# One Change at a Time: A Binder for a GFA Family Protein

The target is a GFA family protein from *Salinisphaera*, and the binder is a 70-residue minibinder.

Target sequence: MIEGGCLCGAVRYAITGPLADIQVCHCHSCQKAQGGPFATNIPVDRSYFEWLGGQAHIRSHESSPGKHRLFCGCCGSPLISRRDDAPQTVRVRAGTLDRAPAVRIAVHAFTAEAVPWWPSGAKAPRFAGPRPKIQR

Starting binder sequence: QVLNLSKKNLKRLKKLIDSEDLPPEARDSLRSLYEMGLEKGGITVEIHPSDHEANRRVAEVLRRAKYGNQ

Backbone model:
């Protein structure tokens, strides 16, 4: 059993089945929905997915006909998406799991829309902890 | 492996989604790709190896949509 939830902890879920590898979507809608370079999706059979609490805080946005993006109304964390024509599956945002799963990326979709700044930055400084407070 | 699926490839993809005995996770993934591909006039995907059945079936169907039953 693998648990996850939103940033503030108001919404919680559990997944009782094995996790498939991540499917990444680079389209512009996913960039906007995530506030980042792409969405990271793990498709899960609905029968393995259960809300553990906080359902009253869940908000839903229909981003295209029949596609619903669910997020926490308290903190804004995107949690899952689902489609009306595929009620047996939910797509879980990989970053909302409590522990990083031992999964890989299996697919990058819509790479023609990928942002130019990711994954570039190999020359940018890297820190294992917080960025040093250096005044220049 | 990078695949570029045109509108013609999307028509074949739709037929495969409807006719194949697919795990629900794979069918949902393929339907999502198909619908977005219709909206954008095609799709570009990069496929990586996976040990998970749902991911393997997605890759298989996408390749068949691109190249046919070769």
């Amino acid at each position: 059993m693998i648990e996850g939830g939103c940033l503030c902890g108001a919404v919680r879920y559990a997944i009782t089945g094995p996790l498939a590898d991540i499917q990444v979507c680079h389209c512009h809608s996913c960039q906007k929905a995530q506030g980042g370079p792409f969405a990271t999706n793990i498709p899960v059979d609905r029968s393995y997915f259960e809300w553990l609490g906080g359902q009253a805080h869940i908000r839903s946005h229909e981003s295209s006909p029949g596609k619903h993006r669910l997020f926490c109304g308290c903190c804004g964390s995107p949690l899952i998406s689902r489609r009306d024509d595929a009620p047996q599956t939910v797509r879980v945002r990989a970053g909302t799991l409590d522990r990083a799963p031992a999964v890989r990326i299996a697919v990058h979709a819509f790479t023609a829309e990928a942002v130019p700044w990711w994954p570039s930055g190999a020359k940018a400084p890297r820190f294992a902890g917080p960025r040093p407070k250096i005044q220049r | 492996q990078v695949l570029n699926l045109s509108k013609k490839n999307l028509k074949r993809l739709k037929k495969l989604i409807d006719s194949e005995d697919l795990p629900p996770e794979a069918r949902d993934s393929l339907r999502s790709l198909y619908e977005m591909g219709l909206e954008k006039g095609g799709i570009t995907v990069e496929i990586h190896p996976s040990d998970h059945e749902a991911n393997r079936r997605v890759a298989e169907v996408l390749r068949r949509a691109k190249y046919g039953n070769q």

Every structure and every binding effect below is computed from models; none has been tested in the laboratory.

## E25→K

The starting design is our first reference. The model cannot place it on the target with confidence, so E25, in the binder's helix 2, has no contact we can rely on. The change swaps a negative side chain for a longer, positive one. How would you characterize its effect on predicted binding?

Impaired: the variant is predicted to bind less well than the reference. K25 has no reliable contact either, so the model offers no structural reason. E25 stays.

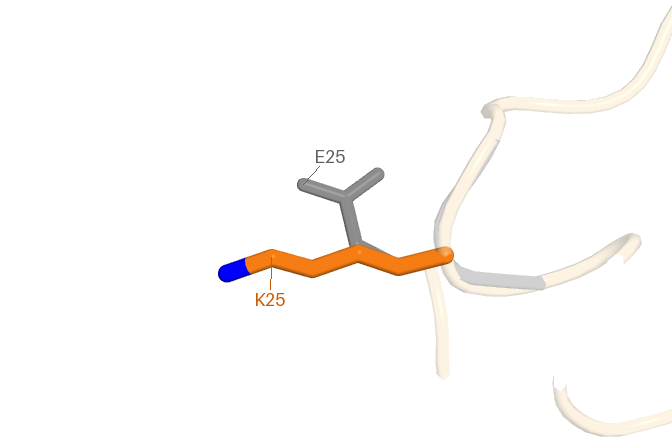
E25→K, with the old side chain in gray and the new one in orange; target residues would be blue, but none is close enough to be drawn. Here and below, any dashes link polar atoms that lie close in one sampled model; the text goes by what most predictions agree on, which may be fewer bonds.

## E46→G and N55→M

Now two changes together. E46 sits in the binder's strand 2 and N55 in its helix 3, and neither has a dependable contact in the reference. Glycine removes a side chain; methionine replaces a polar one with a greasy one. Does this variant bind more tightly than the reference?

No, predicted binding is essentially unchanged. The new residues have no trustworthy placement, so we can't tell whether both changes are neutral or whether they offset each other. The reference stands.

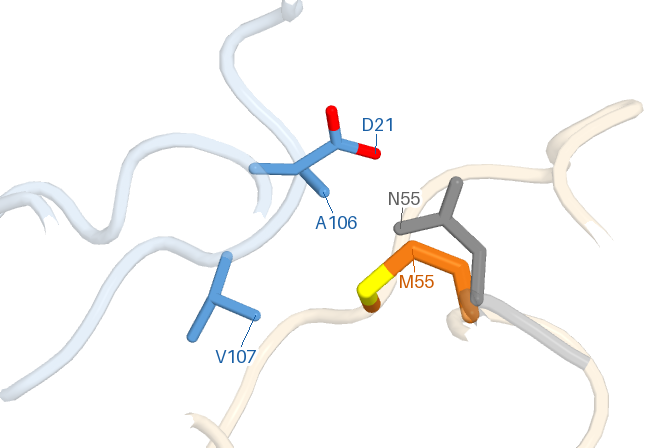
N55→M, shown with the target's D21, A106 and V107.

## L33→F and K40→Y

Both positions lie in the binder's helix 2, and the reference still gives no firm contacts for either. Each change brings in an aromatic ring, and the second also gives up a positive charge. Before this pair goes on the order sheet, would you expect it to hurt binding?

Yes, binding is predicted to suffer. F33 and Y40 remain without a confident placement. Losing the lysine's charge may matter, but the pair was made together, so the blame can't be assigned. L33 and K40 stay.

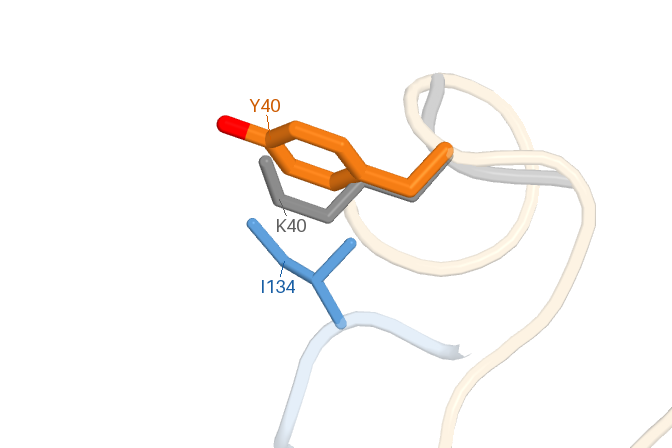
K40→Y, shown with the target's I134.

## E39→T

E39 is another helix 2 residue of the binder whose partners on the target, if any, are unknown at this stage. Threonine is smaller and uncharged, though still polar. Does the change damage predicted binding?

It does; the variant ranks below the reference. The likeliest loss is the negative charge, but with no reliable contacts before or after, that is only a guess. E39 stays.

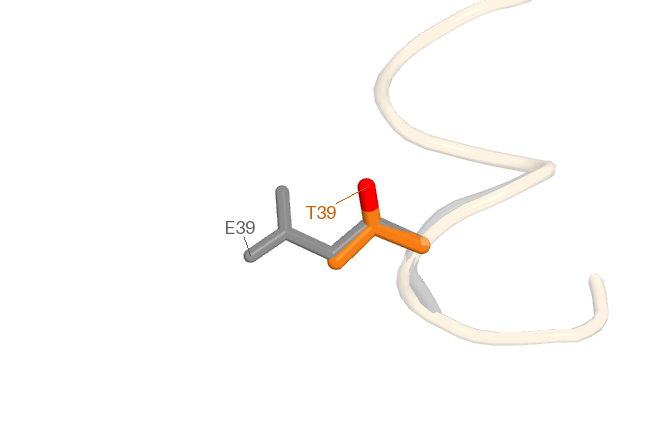
E39→T; no target residue is close enough to be drawn.

## K40→W and E46→K

This step returns to two familiar binder positions. K40 in helix 2 would become a large aromatic, and E46 in strand 2 would switch from negative to positive. The reference shows no dependable contact for either. What is the verdict on binding?

Unfavorable: weaker binding is predicted. Again the new residues can't be placed confidently. K40 has now been replaced by two different aromatics, each time alongside another change and each time with a worse result, which is suggestive but not proof. The reference is unchanged.

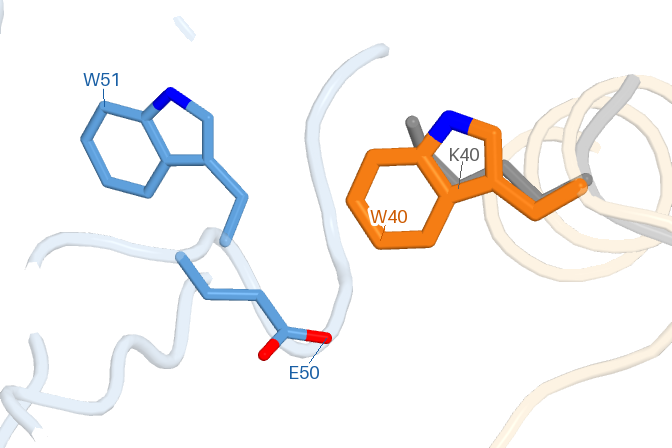
K40→W, shown with the target's E50 and W51.

## S29→P and R31→Q

S29 and R31 both sit in the binder's helix 2, with no trusted contacts in the reference. One change introduces proline; the other trades a positive side chain for a neutral polar one. How would you characterize the result?

Impaired binding, according to the prediction. Proline fits poorly inside a helix, so it may disturb the binder itself, though R31→Q could contribute as well. No confident contacts emerge to settle it. Both original residues stay.

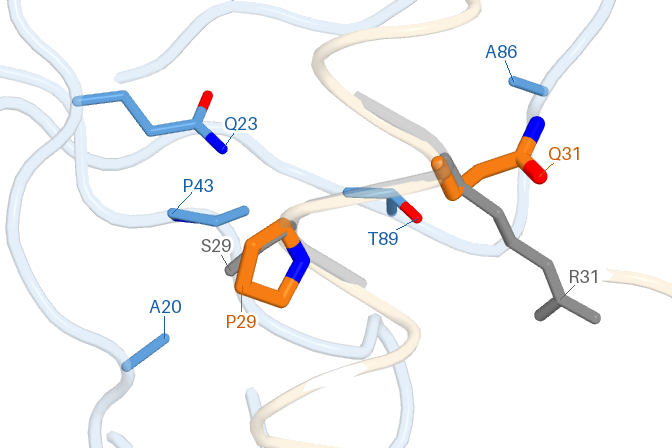
S29→P and R31→Q, shown with the target's A20, Q23, P43, A86 and T89.

## K40→T and V45→H

Here K40 in the binder's helix 2 becomes a short, neutral residue, and V45 in strand 2 exchanges a greasy side chain for a polar ring. Neither has a reliable partner in the reference. Is the variant predicted to bind more tightly?

No; it is predicted to bind more weakly. T40 and H45 find no confident placement. This is the third paired change to remove K40's charge and the third to rank worse, yet V45→H may share the cost. The reference holds.

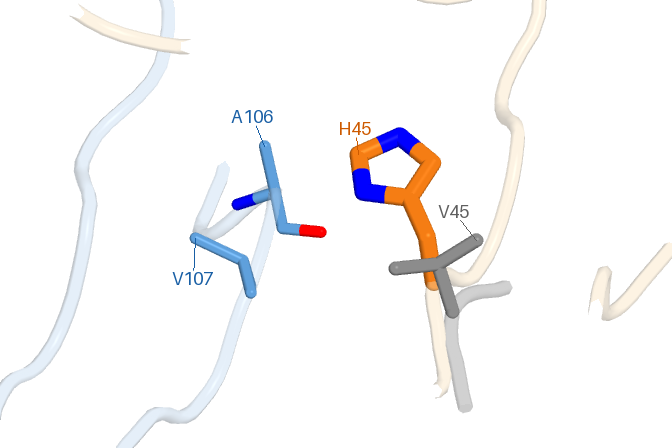
V45→H, shown with the target's A106 and V107.

## E35→R

E35, in the binder's helix 2, also lacks a firm contact in the reference. Arginine reverses its charge and adds length. If you were about to order this variant, should you worry that it hurts binding?

Yes, the model expects binding to suffer. With a single change there is no doubt about which residue is responsible, but there is doubt about why: the reversed charge is a reasonable suspect, and no reliable contact confirms it. E35 stays.

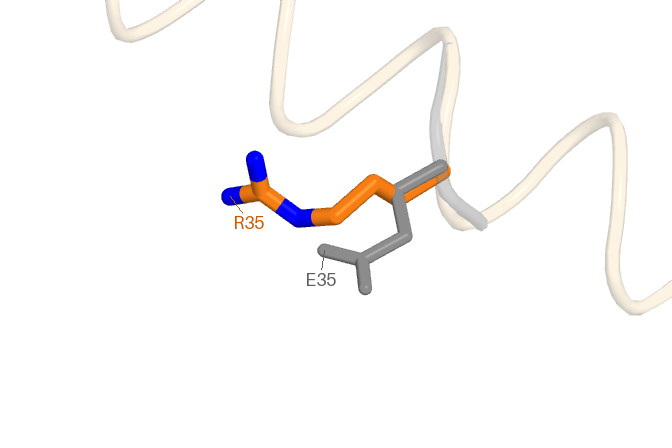
E35→R; no target residue is close enough to be drawn.

## S50→H

S50 is in a loop of the binder, and its surroundings in the reference are uncertain. Histidine is much bulkier and carries an aromatic ring. Does putting it there damage predicted binding?

It does; the variant ranks worse. The contacts don't explain it, since neither serine nor histidine is placed with confidence. S50 stays.

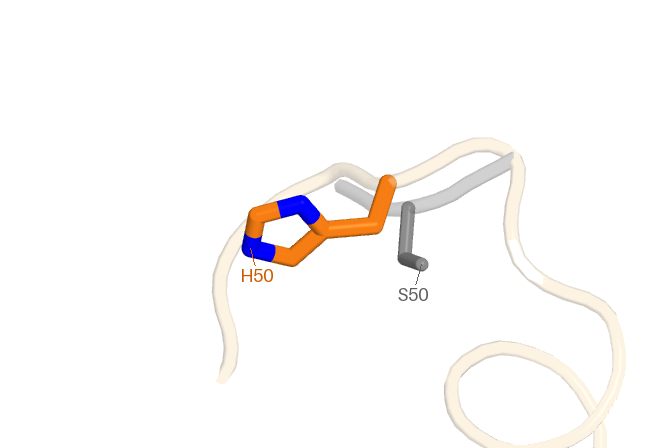
S50→H; no target residue is close enough to be drawn.

## E25→K and H48→Q

E25→K returns, this time with a partner: H48, in a binder loop, becomes glutamine. Neither original residue has a dependable contact in the reference. What is the verdict on the pair?

Favorable, and by a large margin: much stronger binding is predicted. The model now places the binder confidently. K25 rests against the target's P18, L19 and A20, while Q48 lies against A106 and H108 and forms a backbone-to-backbone hydrogen bond with A106. K25 alone ranked worse on this same background, so it doesn't account for the gain by itself; H48→Q was never tried alone, so its share is unknown. K25 and Q48 both carry forward into the new reference.

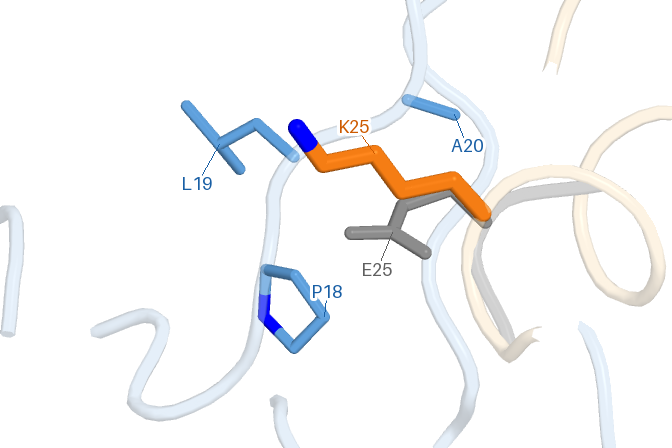
E25→K, shown with the target's P18, L19 and A20.

## L33→A and E39→D

With a confident reference, we can now ask what each old residue does. In the binder's helix 2, L33 packs against the target's Q23 and V107. E39 forms a salt bridge with K67 and a hydrogen bond with S64. Alanine is smaller than leucine; aspartate keeps glutamate's charge on a shorter side chain. How would you characterize the effect?

Severely impaired binding is predicted, and the confident placement disappears. Lost greasy bulk at 33 and lost reach at 39 are both plausible causes, and this step can't separate them. L33 and E39 stay.

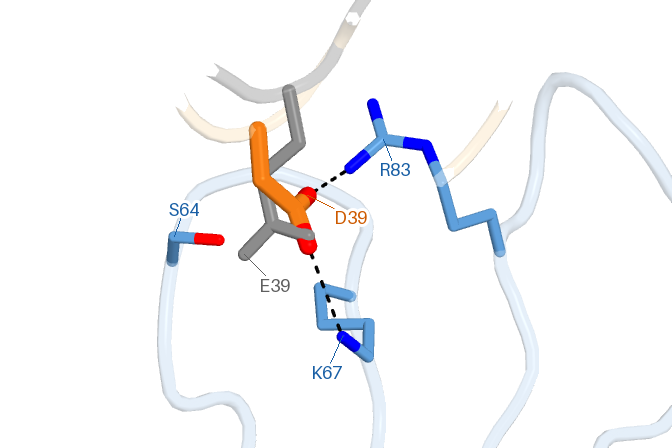
E39→D, shown with the target's S64, K67 and R83.

## I43→R and T44→W

These neighbors sit in the binder's strand 2. I43 packs against the target's A109 and F110, and T44 makes a backbone-to-backbone hydrogen bond with F110. The changes bring in a long charged side chain and a very large aromatic one. Does the variant bind more tightly than the reference?

No; binding is predicted to be far weaker, with no confident contacts left. A charge where I43 met greasy surface is one likely problem, but tryptophan's bulk may be another. I43 and T44 remain.

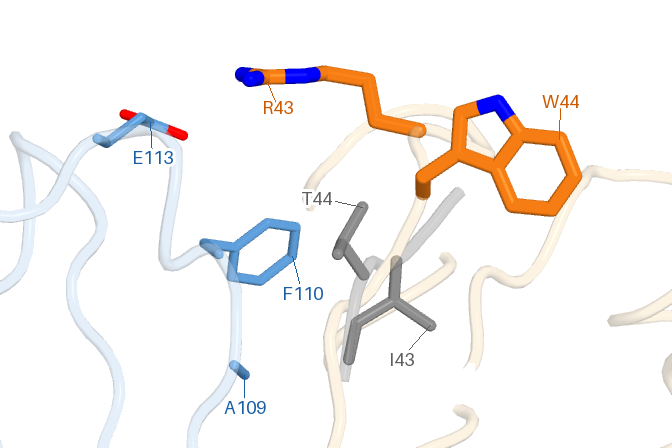
I43→R and T44→W, shown with the target's A109, F110 and E113.

## E39→T

This change was tried on the starting design; now it meets the reference carrying K25 and Q48. Here the binder's E39 has its salt bridge with the target's K67 and its hydrogen bond with S64. Before ordering threonine, would you expect harm?

Yes, and a great deal of it: predicted binding drops sharply and the confident placement is lost. Uncharged threonine can't form the salt bridge with K67, which probably contributes. E39 stays.

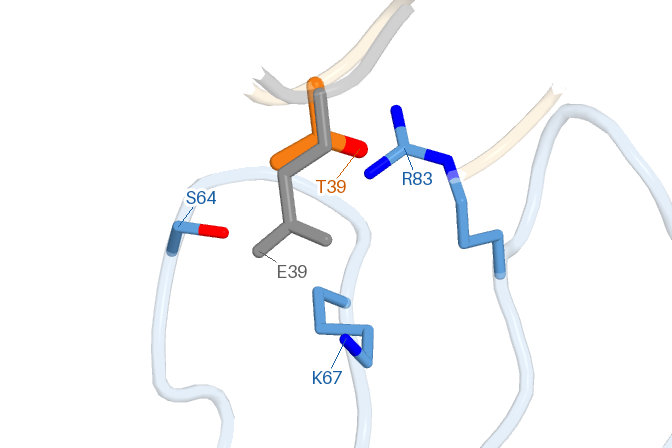
E39→T, shown with the target's S64, K67 and R83.

## K25→D and E46→W

K25, in the binder's helix 2, packs against the target's P18, L19 and A20. E46, in strand 2, makes a backbone-to-backbone hydrogen bond with H108. The changes put a short negative residue at 25 and a bulky aromatic at 46. Do they damage binding?

They do, heavily, by the model's estimate, and neither new residue keeps a confident contact. Aspartate is too short to replace lysine's packing, while tryptophan may crowd the strand; the two effects can't be told apart. K25 and E46 stay.

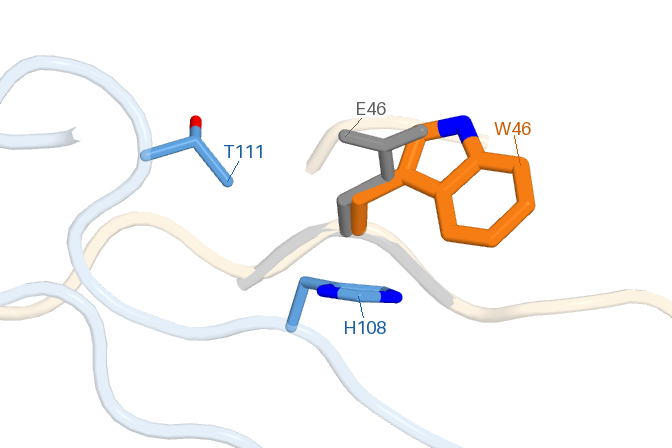
E46→W, shown with the target's H108 and T111.

## E35→V and V45→A

In the binder's helix 2, E35 packs against the target's A86 and T89, hydrogen-bonds with T89 and forms a salt bridge with R91. V45, in strand 2, packs against V107. The changes would give up that charge and trim the valine. What is the verdict?

Favorable: stronger binding is predicted, despite the lost salt bridge. V35 packs against the target's R83 and T89, and A45 makes only light contact with V107, H108 and A109. Elsewhere, the binder's M36 gains packing against A109 and F110, while E39 loses its hydrogen bond with S64. The added greasy contact may outweigh the lost polar ones, but the two changes share the credit. V35 and A45 join the reference.

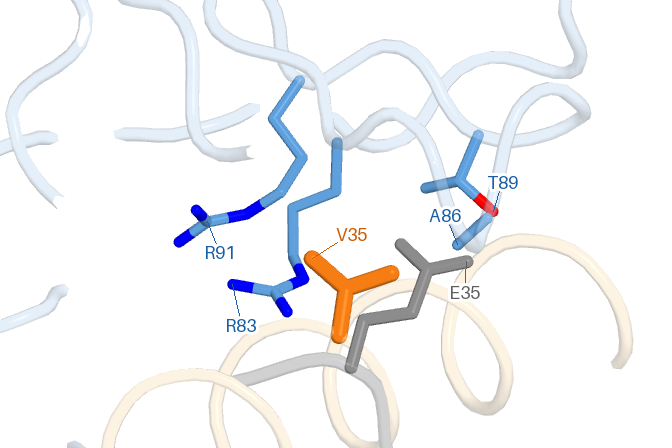
E35→V, shown with the target's R83, A86, T89 and R91.

## E39→T

The same change meets a third background, now with V35 and A45 in place. The binder's E39 still packs against the target's K67 and forms a salt bridge with it, but no longer bonds with S64. How would you characterize threonine here?

Improved binding is predicted. T39 gives up the salt bridge and hydrogen-bonds with the target's R83, and the binder's L38 now packs against R83 too. Those contacts may help, though they don't fully explain why a change that ranked worse twice now ranks better. What differs is the background. T39 carries forward.

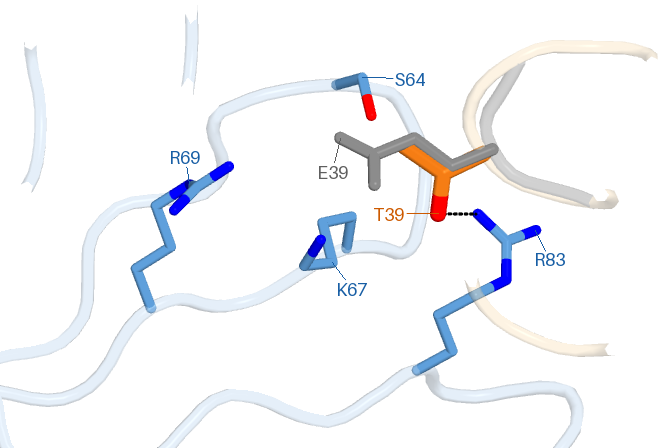
E39→T, shown with the target's S64, K67, R69 and R83.

## A45→Q and N55→G

A45, in the binder's strand 2, lightly touches the target's V107, H108 and A109. N55, in helix 3, hydrogen-bonds with D21. Glutamine is longer and polar; glycine has no side chain. Is this variant predicted to bind more tightly than the reference?

No; much weaker binding is predicted, and the confident contacts vanish. Glycine has no side chain to offer D21, and glutamine may be too large at 45, but the step doesn't say which matters more. A45 and N55 stay.

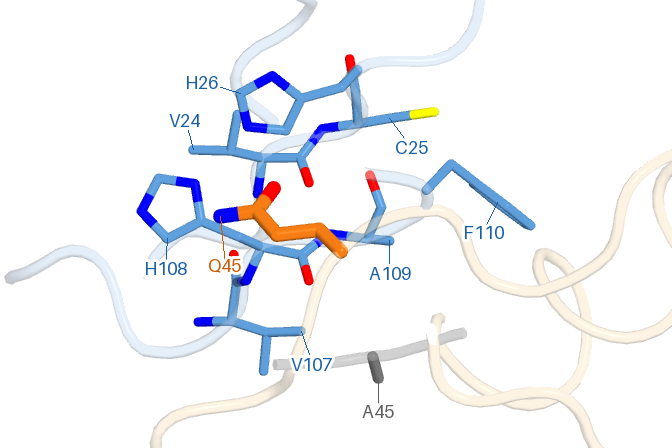
A45→Q, shown with the target's V24, C25, H26, V107, H108, A109 and F110.

## The design that remains

The best-ranked design is the last reference: the starting sequence with K25, V35, T39, A45 and Q48. It is predicted to bind far better than the start.

Final binder sequence: QVLNLSKKNLKRLKKLIDSEDLPPKARDSLRSLYVMGLTKGGITAEIQPSDHEANRRVAEVLRRAKYGNQ

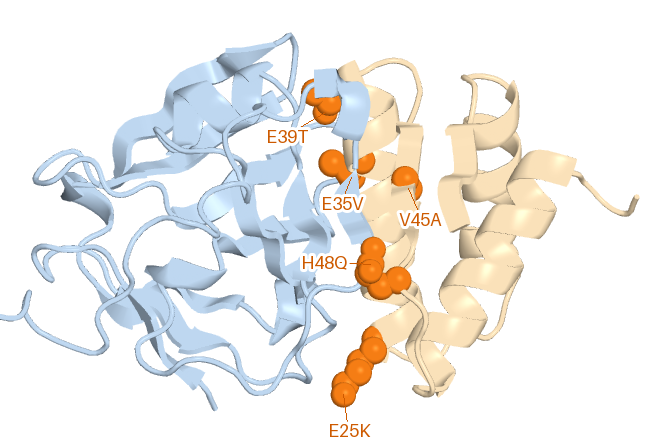
The whole final complex, with the target in pale blue, the binder in pale orange, and the side chains that differ from the start as orange spheres.

## What this target wants from a binder

The predictions favor a binder whose helix 2 and strand 2 share the work. Along the helix, positive side chains suit the target's acidic spots: R27 and R31 form salt bridges with D45, and K40 forms one with E113. Every replacement tried at K40 ranked worse, though always with a second change. K25 fits against P18, L19 and A20, but its benefit appeared only together with Q48.

Between those charges, the model favors greasy side chains. L33 and M36 pack against Q23, with M36 also reaching C25, R91, A109 and F110, and I43 meets A109 and F110. Cutting L33 down or charging position 43 came with large predicted losses, each in a pair. At 35, valine arrived in a better-ranked pair, whereas arginine alone ranked worse on the starting design.

On the strand, T44 and E46 bond backbone to backbone with F110 and H108, and Q48 in the following loop does the same with A106. This edge seems to need a well-placed backbone, so bulky side chains are a risk there. Small alanine is the favored choice at 45, and N55 is worth keeping for its bond with D21; neither has been isolated.

Position 39 holds the broadest lesson. Threonine is favored there only with V35 and A45 already present, so a change that fails on one background deserves another look when its neighbors change.